# Varying an antibody Fv against a DUF427 protein

The target was a bacterial DUF427 domain-containing protein, and the sequence used may be a single domain of it. The modelled site centred on a loop carrying proline, aspartate and tyrosine, together with the neighbouring strands and a short helical stretch.

Target sequence: MATARWNGEIIAESDDTRIVEGNHYFPIESVSPDYLRPSETTTVCSWKGTASYYTLHVGGEDNPDAAWYYADPKPEAAQIKGYVAFWKGVEVTG

Starting Fv: VH: QVQLVQSGAEVKKPGASVKVSCKAFGYKFTLFGMHWVRQAPGQGLEWVGWIGRSGVLTNYAQKFQGRVTMTRDTSISTAYMELSRLRSDDTAVYYCARLVALISYKGIWGQGTMVTVSS VL: DIQMTQSPSSVSASVGDRVTIACRASESISGFLNWYQQRPGKAPQLLIYAASNLESGVPSRFSGSGSGTDFTLTINSLQPEDFATYYCQQTYDAPLTFGGGTKLEIK

Here is the predicted structure of the unmutated complex.
Amino acid sequence: MATARWNGEIIAESDDTRIVEGNHYFPIESVSPDYLRPSETTTVCSWKGTASYYTLHVGGEDNPDAAWYYADPKPEAAQIKGYVAFWKGVEVTG
Amino acid sequence: QVQLVQSGAEVKKPGASVKVSCKAFGYKFTLFGMHWVRQAPGQGLEWVGWIGRSGVLTNYAQKFQGRVTMTRDTSISTAYMELSRLRSDDTAVYYCARLVALISYKGIWGQGTMVTVSS
Amino acid sequence: DIQMTQSPSSVSASVGDRVTIACRASESISGFLNWYQQRPGKAPQLLIYAASNLESGVPSRFSGSGSGTDFTLTINSLQPEDFATYYCQQTYDAPLTFGGGTKLEIK
Repeated sequence: MATARWNGEIIAESDDTRIVEGNHYFPIESVSPDYLRPSETTTVCSWKGTASYYTLHVGGEDNPDAAWYYADPKPEAAQIKGYVAFWKGVEVTG
Repeated sequence: QVQLVQSGAEVKKPGASVKVSCKAFGYKFTLFGMHWVRQAPGQGLEWVGWIGRSGVLTNYAQKFQGRVTMTRDTSISTAYMELSRLRSDDTAVYYCARLVALISYKGIWGQGTMVTVSS
Repeated sequence: DIQMTQSPSSVSASVGDRVTIACRASESISGFLNWYQQRPGKAPQLLIYAASNLESGVPSRFSGSGSGTDFTLTINSLQPEDFATYYCQQTYDAPLTFGGGTKLEIK
């Protein structure tokens, strides 16, 4: 069971995460939509493709771009298509 | 069939408390928090508050602070709202709702629970 | 608290008309605005989420637009079943406040 926590709340929790480069990628259905806000930020990874981001909004506070995902990953990252990973002070245990 | 089913209508005297239940069906209850919204007869919608998916984080509208308590029991997929020190202007239909903000999940409302406060 | 101002409070229209309902937030809510339809004695039903996205099963004659503070619900070619009360709600930050409602009545 992997768990992502921020600002006193569980953002995501799953037994079915995929670990890539030390990051837990959570199935989107395990991420609470209550805490997600849109972001226009994208970044490019040479082998995974273009990452899109969410801002987390919890308890009236924002954590900009604290979640990322690959909507259309390159073939070597197909296993994490649409899965969500966290950084920027989000505590991931598991 | 995603559904929220609320407890039945209640008639209360001023000064009493009421606890409304909201049982969830057909979705992963532990993924979502629960909102509570009320509507006085002939009036608009009023947000009462919210309880997060873990039951730890709550947020109540200021006018209900100190009188409302929201809880949840994940073992039976049920959320609760308790309103204390009732007065006649608390007469309303109380709804539980899973609200949508960004990601396309079906927004669902319970059928409503009429709470009547009269002497 | 983010206040939501909805206008008009009521509108009288005929079947086939186009109706526009406005909702203004007291501060930016980005695109976090829902629209609901409510018939008498019934729970509200979601029409549009995130300002412009139609909920599954909602007819395409409904559309939403806007961002920031100014939002619009448009109903093209009114049908008899569209005569109801409409509410906007911001979903950006708690308390998740509603507009005062717009009652759409048959002329």

Numbering runs sequentially along each chain and follows no antibody scheme. In the starting model, heavy-chain CDR-H1 lay along target S30 to D34, while CDR-H2 reached target E9 to I11 and Y35. CDR-H3 covered the region around target P33, L36, R37, P38 and Y54, and the light chain met target R37, P38 and H57.

All structures and outcomes here are computed predictions of interface quality, untested by experiment. Each mutant was made from, and compared with, the best design up to that point, called the parent.

## 1. Heavy-chain L31→Q

Heavy-chain L31, in CDR-H1, rested against target S30 and made a backbone hydrogen bond to target S32. Changing it to glutamine was predicted to be harmful, and the parent was kept.

The mutant could not be placed reliably on the target, so there were no new contacts to read. Glutamine can make the same backbone bond, which suggests that the loss lay in leucine's compact, nonpolar side chain.

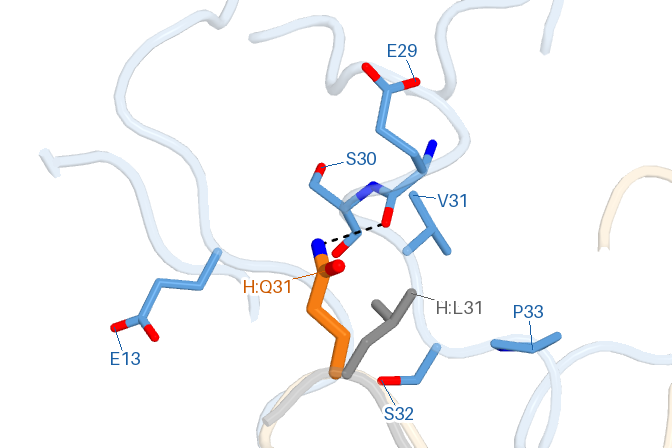
Heavy-chain L31→Q near target S30, S32 and P33, with the old side chain in gray, the new one in orange and target residues in blue. Dashes in these pictures mark polar contacts in a single prediction; the text goes by what most predictions agree on, which may be fewer bonds.

## 2. Heavy-chain L102→W + I103→P + light-chain T91→A

In CDR-H3, heavy-chain L102 lay against target L36, R37, P38 and Y54, and heavy-chain I103 against target I28 and L36. Light-chain T91 only grazed target R37. The combination was predicted to be helpful and became the parent.

The tryptophan covered the same patch as the leucine, the proline just brushed target P33, and the alanine made no lasting contact. Heavy-chain L31 also gained packing against target S32 and P33. A broad indole ring plausibly covered the proline and tyrosine surface more fully, although this mutant could not separate the changes.

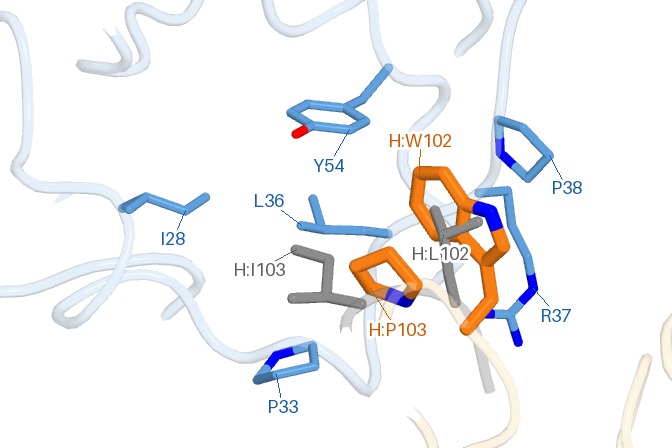
Heavy-chain L102→W + I103→P with target I28, P33, L36, R37, P38 and Y54.

## 3. Heavy-chain L57→N + W102→I + light-chain D93→N

Heavy-chain L57 touched target E9 and made a backbone hydrogen bond to it. Heavy-chain W102 covered target L36 to P38 and Y54, and light-chain D93 hydrogen-bonded to target H57. Together the changes were predicted to be harmful, and none was kept.

Heavy-chain N57 still bonded to target E9, but the isoleucine traded target P38 for P33, and light-chain N93 merely skimmed target H57 and G60. Heavy-chain R53 and S54 lost contacts with target I10 and E9 respectively, as did light-chain F32 with target P38. The cost may have been spread across several loops.

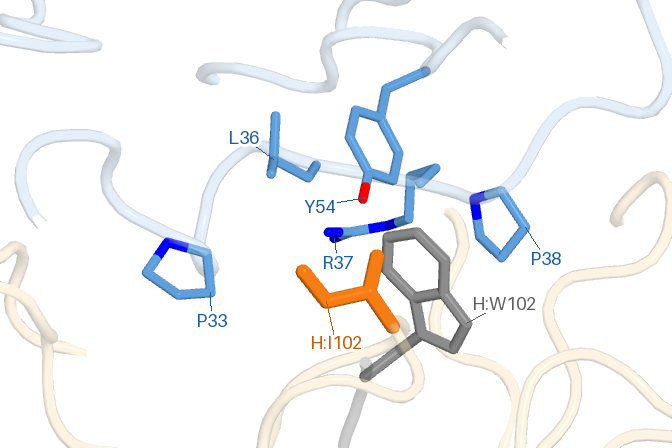
Heavy-chain W102→I with target P33, L36, R37, P38 and Y54.

## 4. Heavy-chain F32→Y

The ring of heavy-chain F32 sat against target P33. Adding a hydroxyl was predicted to be harmless, with no clear gain, so the parent stayed.

Tyrosine kept that contact, and heavy-chain R53 picked up a backbone hydrogen bond to target E9. Either ring probably offered the proline much the same surface.

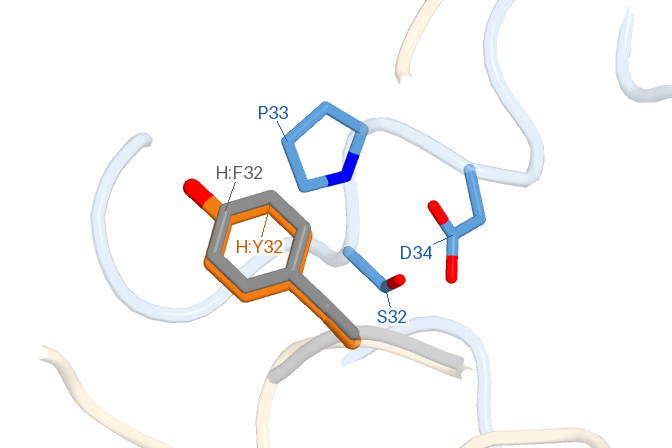
Heavy-chain F32→Y beside target S32, P33 and D34.

## 5. Light-chain L96→Y

Light-chain L96, in CDR-L3, had no persistent contact with the target. Tyrosine here was predicted to be helpful and was carried forward.

It made no persistent contact either. Heavy-chain R53 gained the backbone bond to target E9, but that had also appeared in mutant 4 without benefit, so the contacts did not explain the result. An indirect effect on how the two chains supported their loops is possible.

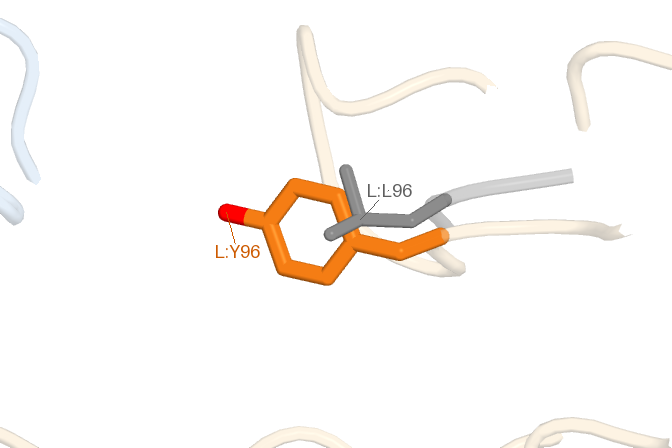
Light-chain L96→Y, with no target residue near enough to be drawn.

## 6. Heavy-chain G33→H + S54→Y + light-chain F32→W

Heavy-chain G33 made a backbone hydrogen bond to target D34, heavy-chain S54 bonded to target E9, and light-chain F32 leaned on target R37 and P38. This set was predicted to be very harmful and was dropped.

No dependable binding orientation emerged. Every change added bulk at an existing contact, so crowding was a likely cause, but no single position could be blamed.

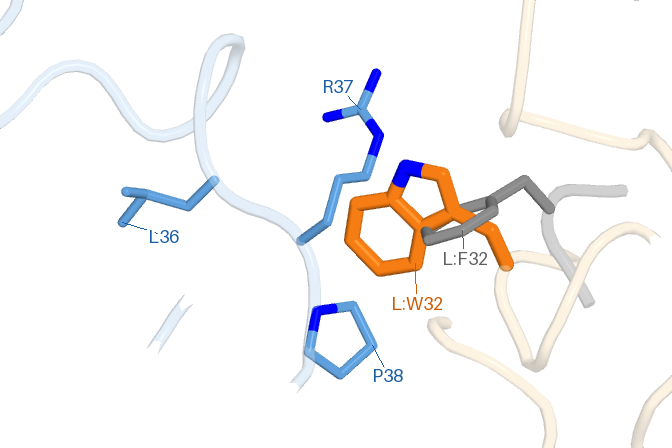
Light-chain F32→W beside target L36, R37 and P38.

## 7. Heavy-chain G33→A + W102→L

Heavy-chain G33 held target D34 through a backbone bond, while heavy-chain W102 spanned target L36, R37, P38 and Y54. The pair was predicted to be strongly harmful, leaving the parent in place.

Alanine preserved the bond and added contact with target D34. Leucine reached target P33 but gave up R37 and Y54, and heavy-chain L31 lost touch with target P33. The reduced CDR-H3 coverage seemed the likelier cause, though the alanine may have contributed.

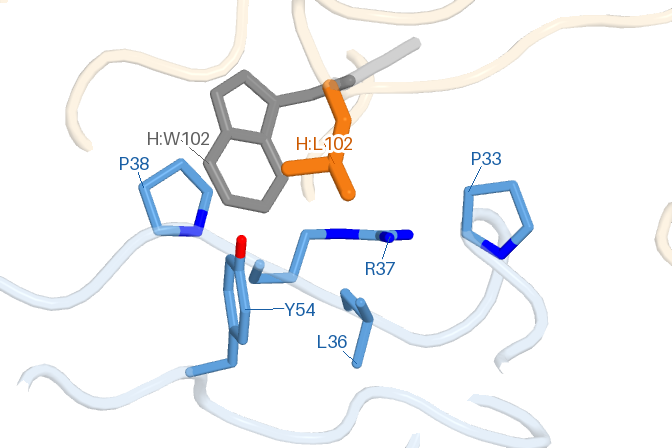
Heavy-chain W102→L with target P33, L36, R37, P38 and Y54.

## 8. Heavy-chain S54→N

In CDR-H2, heavy-chain S54 hydrogen-bonded to target E9. Asparagine was predicted to be harmful, so serine remained.

The new side chain lay against target I10 and made no bond to E9. The backbone bond from heavy-chain R53 to that glutamate also vanished, although heavy-chain L57 gained one. Serine's short hydroxyl probably met the carboxylate at a distance and angle that the longer amide could not match.

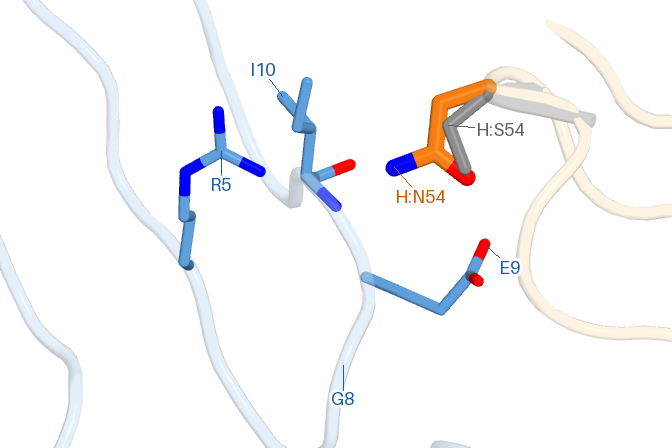
Heavy-chain S54→N near target R5, G8, E9 and I10.

## 9. Heavy-chain T30→S + P103→I

Heavy-chain T30 had no stable target contact, and in this parent heavy-chain P103 rested on target P33. Predicted to be helpful, these changes gave the next parent.

The serine likewise stayed off the target. Isoleucine, the starting residue at its position, touched both target P33 and L36, and heavy-chain S54 added a backbone bond to target E9. Wider nonpolar contact may explain the gain, in which case mutant 2 had improved despite its proline.

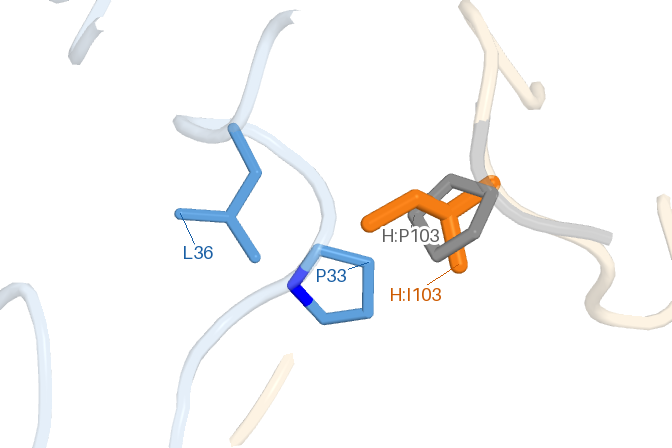
Heavy-chain P103→I with target P33 and L36.

## 10. Heavy-chain G52→K

Heavy-chain G52, in CDR-H2, made only glancing contact with target E9 and Y35. Lysine was predicted to be severely harmful and was discarded.

The complex could not be modelled with confidence. A positive charge near a glutamate might look attractive, but there was probably too little room for a long side chain, or the loop needed glycine's backbone freedom.

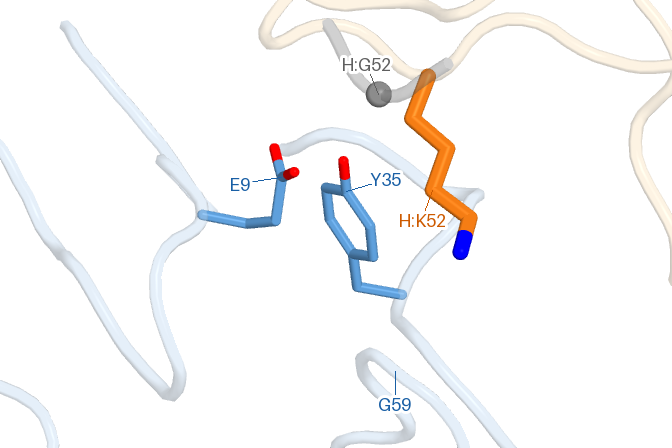
Heavy-chain G52→K near target E9, Y35 and G59.

## 11. Heavy-chain W102→L + I103→P + light-chain F32→Y

Heavy-chain W102 and I103 together covered target P33, L36 to P38 and Y54, with light-chain F32 alongside on target R37 and P38. The mutant was predicted to be very harmful, and the parent stood.

Leucine reached only target P33 and L36, and proline had no lasting contact. The tyrosine left target P38, kept R37 and hydrogen-bonded to D62, while heavy-chain V100 met target P33. Bonds from heavy-chain R53 to target E9 and from light-chain D93 to target H57 disappeared. The new contacts apparently could not offset these losses and the uncovering of target P38 and Y54.

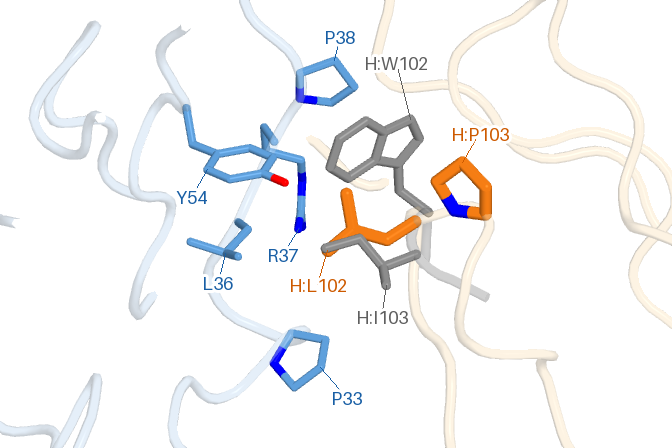
Heavy-chain W102→L + I103→P with target P33, L36, R37, P38 and Y54.

## 12. Heavy-chain G33→N

Heavy-chain G33 engaged target D34 only through a backbone hydrogen bond. Asparagine was predicted to be harmless but no better, and was not adopted.

It kept the bond, lay against target D34 and Y35, and hydrogen-bonded to the latter. Meanwhile heavy-chain W50 lost its contact with target Y35, so gains and losses may have cancelled.

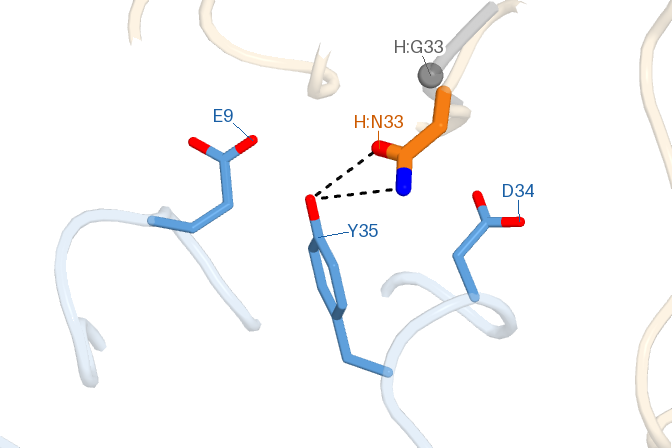
Heavy-chain G33→N with target E9, D34 and Y35.

## 13. Heavy-chain F32→M + W50→F + V56→N

Heavy-chain F32 touched target P33, heavy-chain W50 touched target Y35, and heavy-chain V56 brushed target G8. This combination was predicted to be helpful and replaced the parent.

Methionine reached both target P33 and D34, phenylalanine met target D34 instead of Y35, and asparagine still only skimmed target G8. A flexible side chain and a smaller ring may have fitted the target loop more closely, but no change was tested alone.

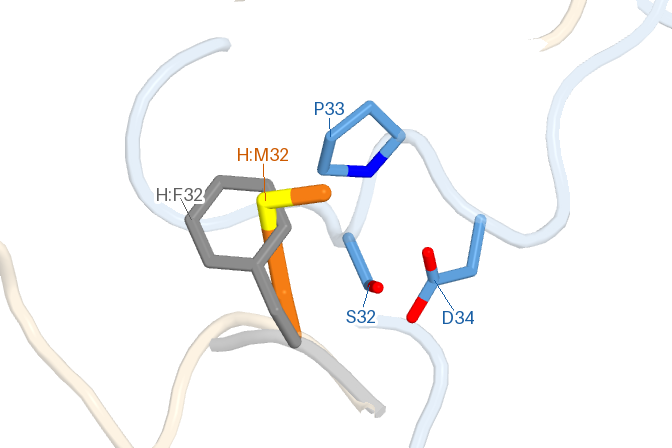
Heavy-chain F32→M beside target S32, P33 and D34.

## 14. Heavy-chain G52→H + N56→S + W102→M

Heavy-chain G52 grazed target E9 and Y35, and heavy-chain N56 grazed target G8. Heavy-chain W102 covered its usual patch and now also hydrogen-bonded to the backbone of target L36. The changes were predicted to be highly harmful and were not retained.

The model gave no reliable placement. Histidine may have met the same difficulty as lysine in mutant 10, and methionine has neither the flat face nor the NH donor of indole. Either or both could have been responsible.

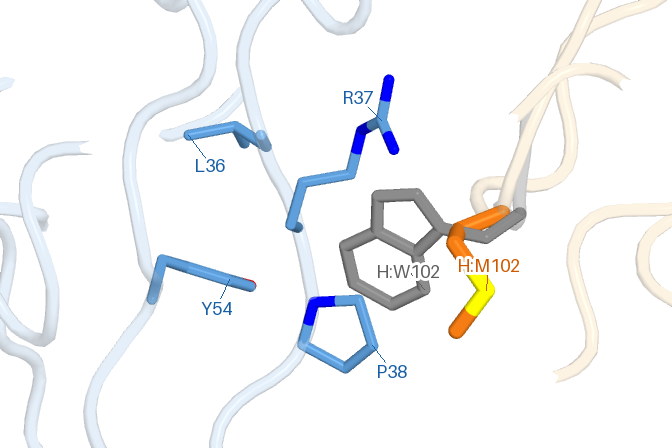
Heavy-chain W102→M, laid onto the parent's pose, with target L36, R37, P38 and Y54.

## 15. Heavy-chain G33→N

Heavy-chain G33 still made its backbone bond to target D34, now in a parent carrying heavy-chain M32 and F50. Asparagine was again predicted to be harmless, and glycine stayed.

The asparagine made the same contacts as in mutant 12. Heavy-chain R53 gained packing against target E9, while heavy-chain F50 lost target D34. This suggests that heavy-chain positions 33 and 50 competed for the same stretch of loop.

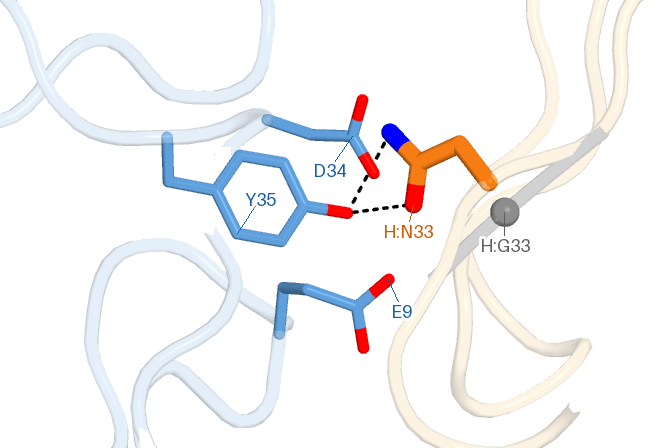
Heavy-chain G33→N near target E9, D34 and Y35.

## What the predictions favored

The best design was mutant 13, whose interface was confidently modelled and ranked far above the start. It carried heavy-chain T30→S + F32→M + W50→F + V56→N + L102→W and light-chain T91→A + L96→Y.

Final Fv: VH: QVQLVQSGAEVKKPGASVKVSCKAFGYKFSLMGMHWVRQAPGQGLEWVGFIGRSGNLTNYAQKFQGRVTMTRDTSISTAYMELSRLRSDDTAVYYCARLVAWISYKGIWGQGTMVTVSS VL: DIQMTQSPSSVSASVGDRVTIACRASESISGFLNWYQQRPGKAPQLLIYAASNLESGVPSRFSGSGSGTDFTLTINSLQPEDFATYYCQQAYDAPYTFGGGTKLEIK

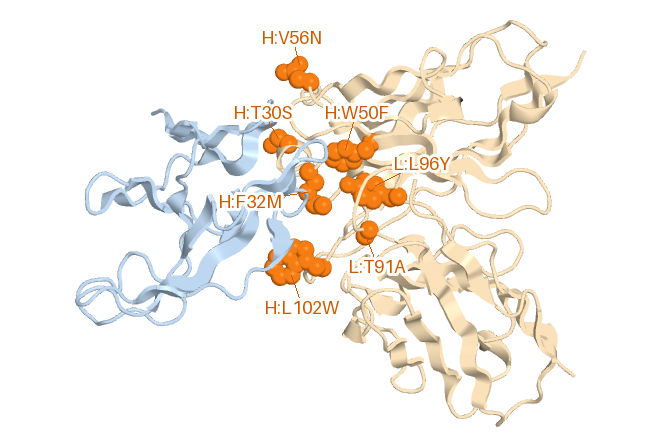
The whole final complex, with the target in pale blue, the binder in pale orange and side chains that differ from the start as orange spheres.

The predictions favored a broad aromatic side chain over target L36, R37, P38 and Y54, supplied by heavy-chain W102. Every mutant that replaced it fared worse, though always alongside other changes. Around target P33 they favored the largely nonpolar surfaces of heavy-chain L31, M32, I103 and Y105. Light-chain F32 covered target R37 and P38, and light-chain Y96 helped without steady contact.

The favored polar contacts were the small hydroxyl of heavy-chain S54 at target E9 and the carboxylate of light-chain D93 at target H57. Backbone bonds tied heavy-chain L31, G33 and R53 to target S32, D34 and E9, and light-chain Y92 to target R37. Heavy-chain position 33 also tolerated asparagine.

In the heavy chain, the predictions argued against glutamine at 31, a large residue in place of G52, asparagine at 54 and smaller side chains at 102. They also disfavored enlarging heavy-chain 33 and 54 and light-chain 32 together.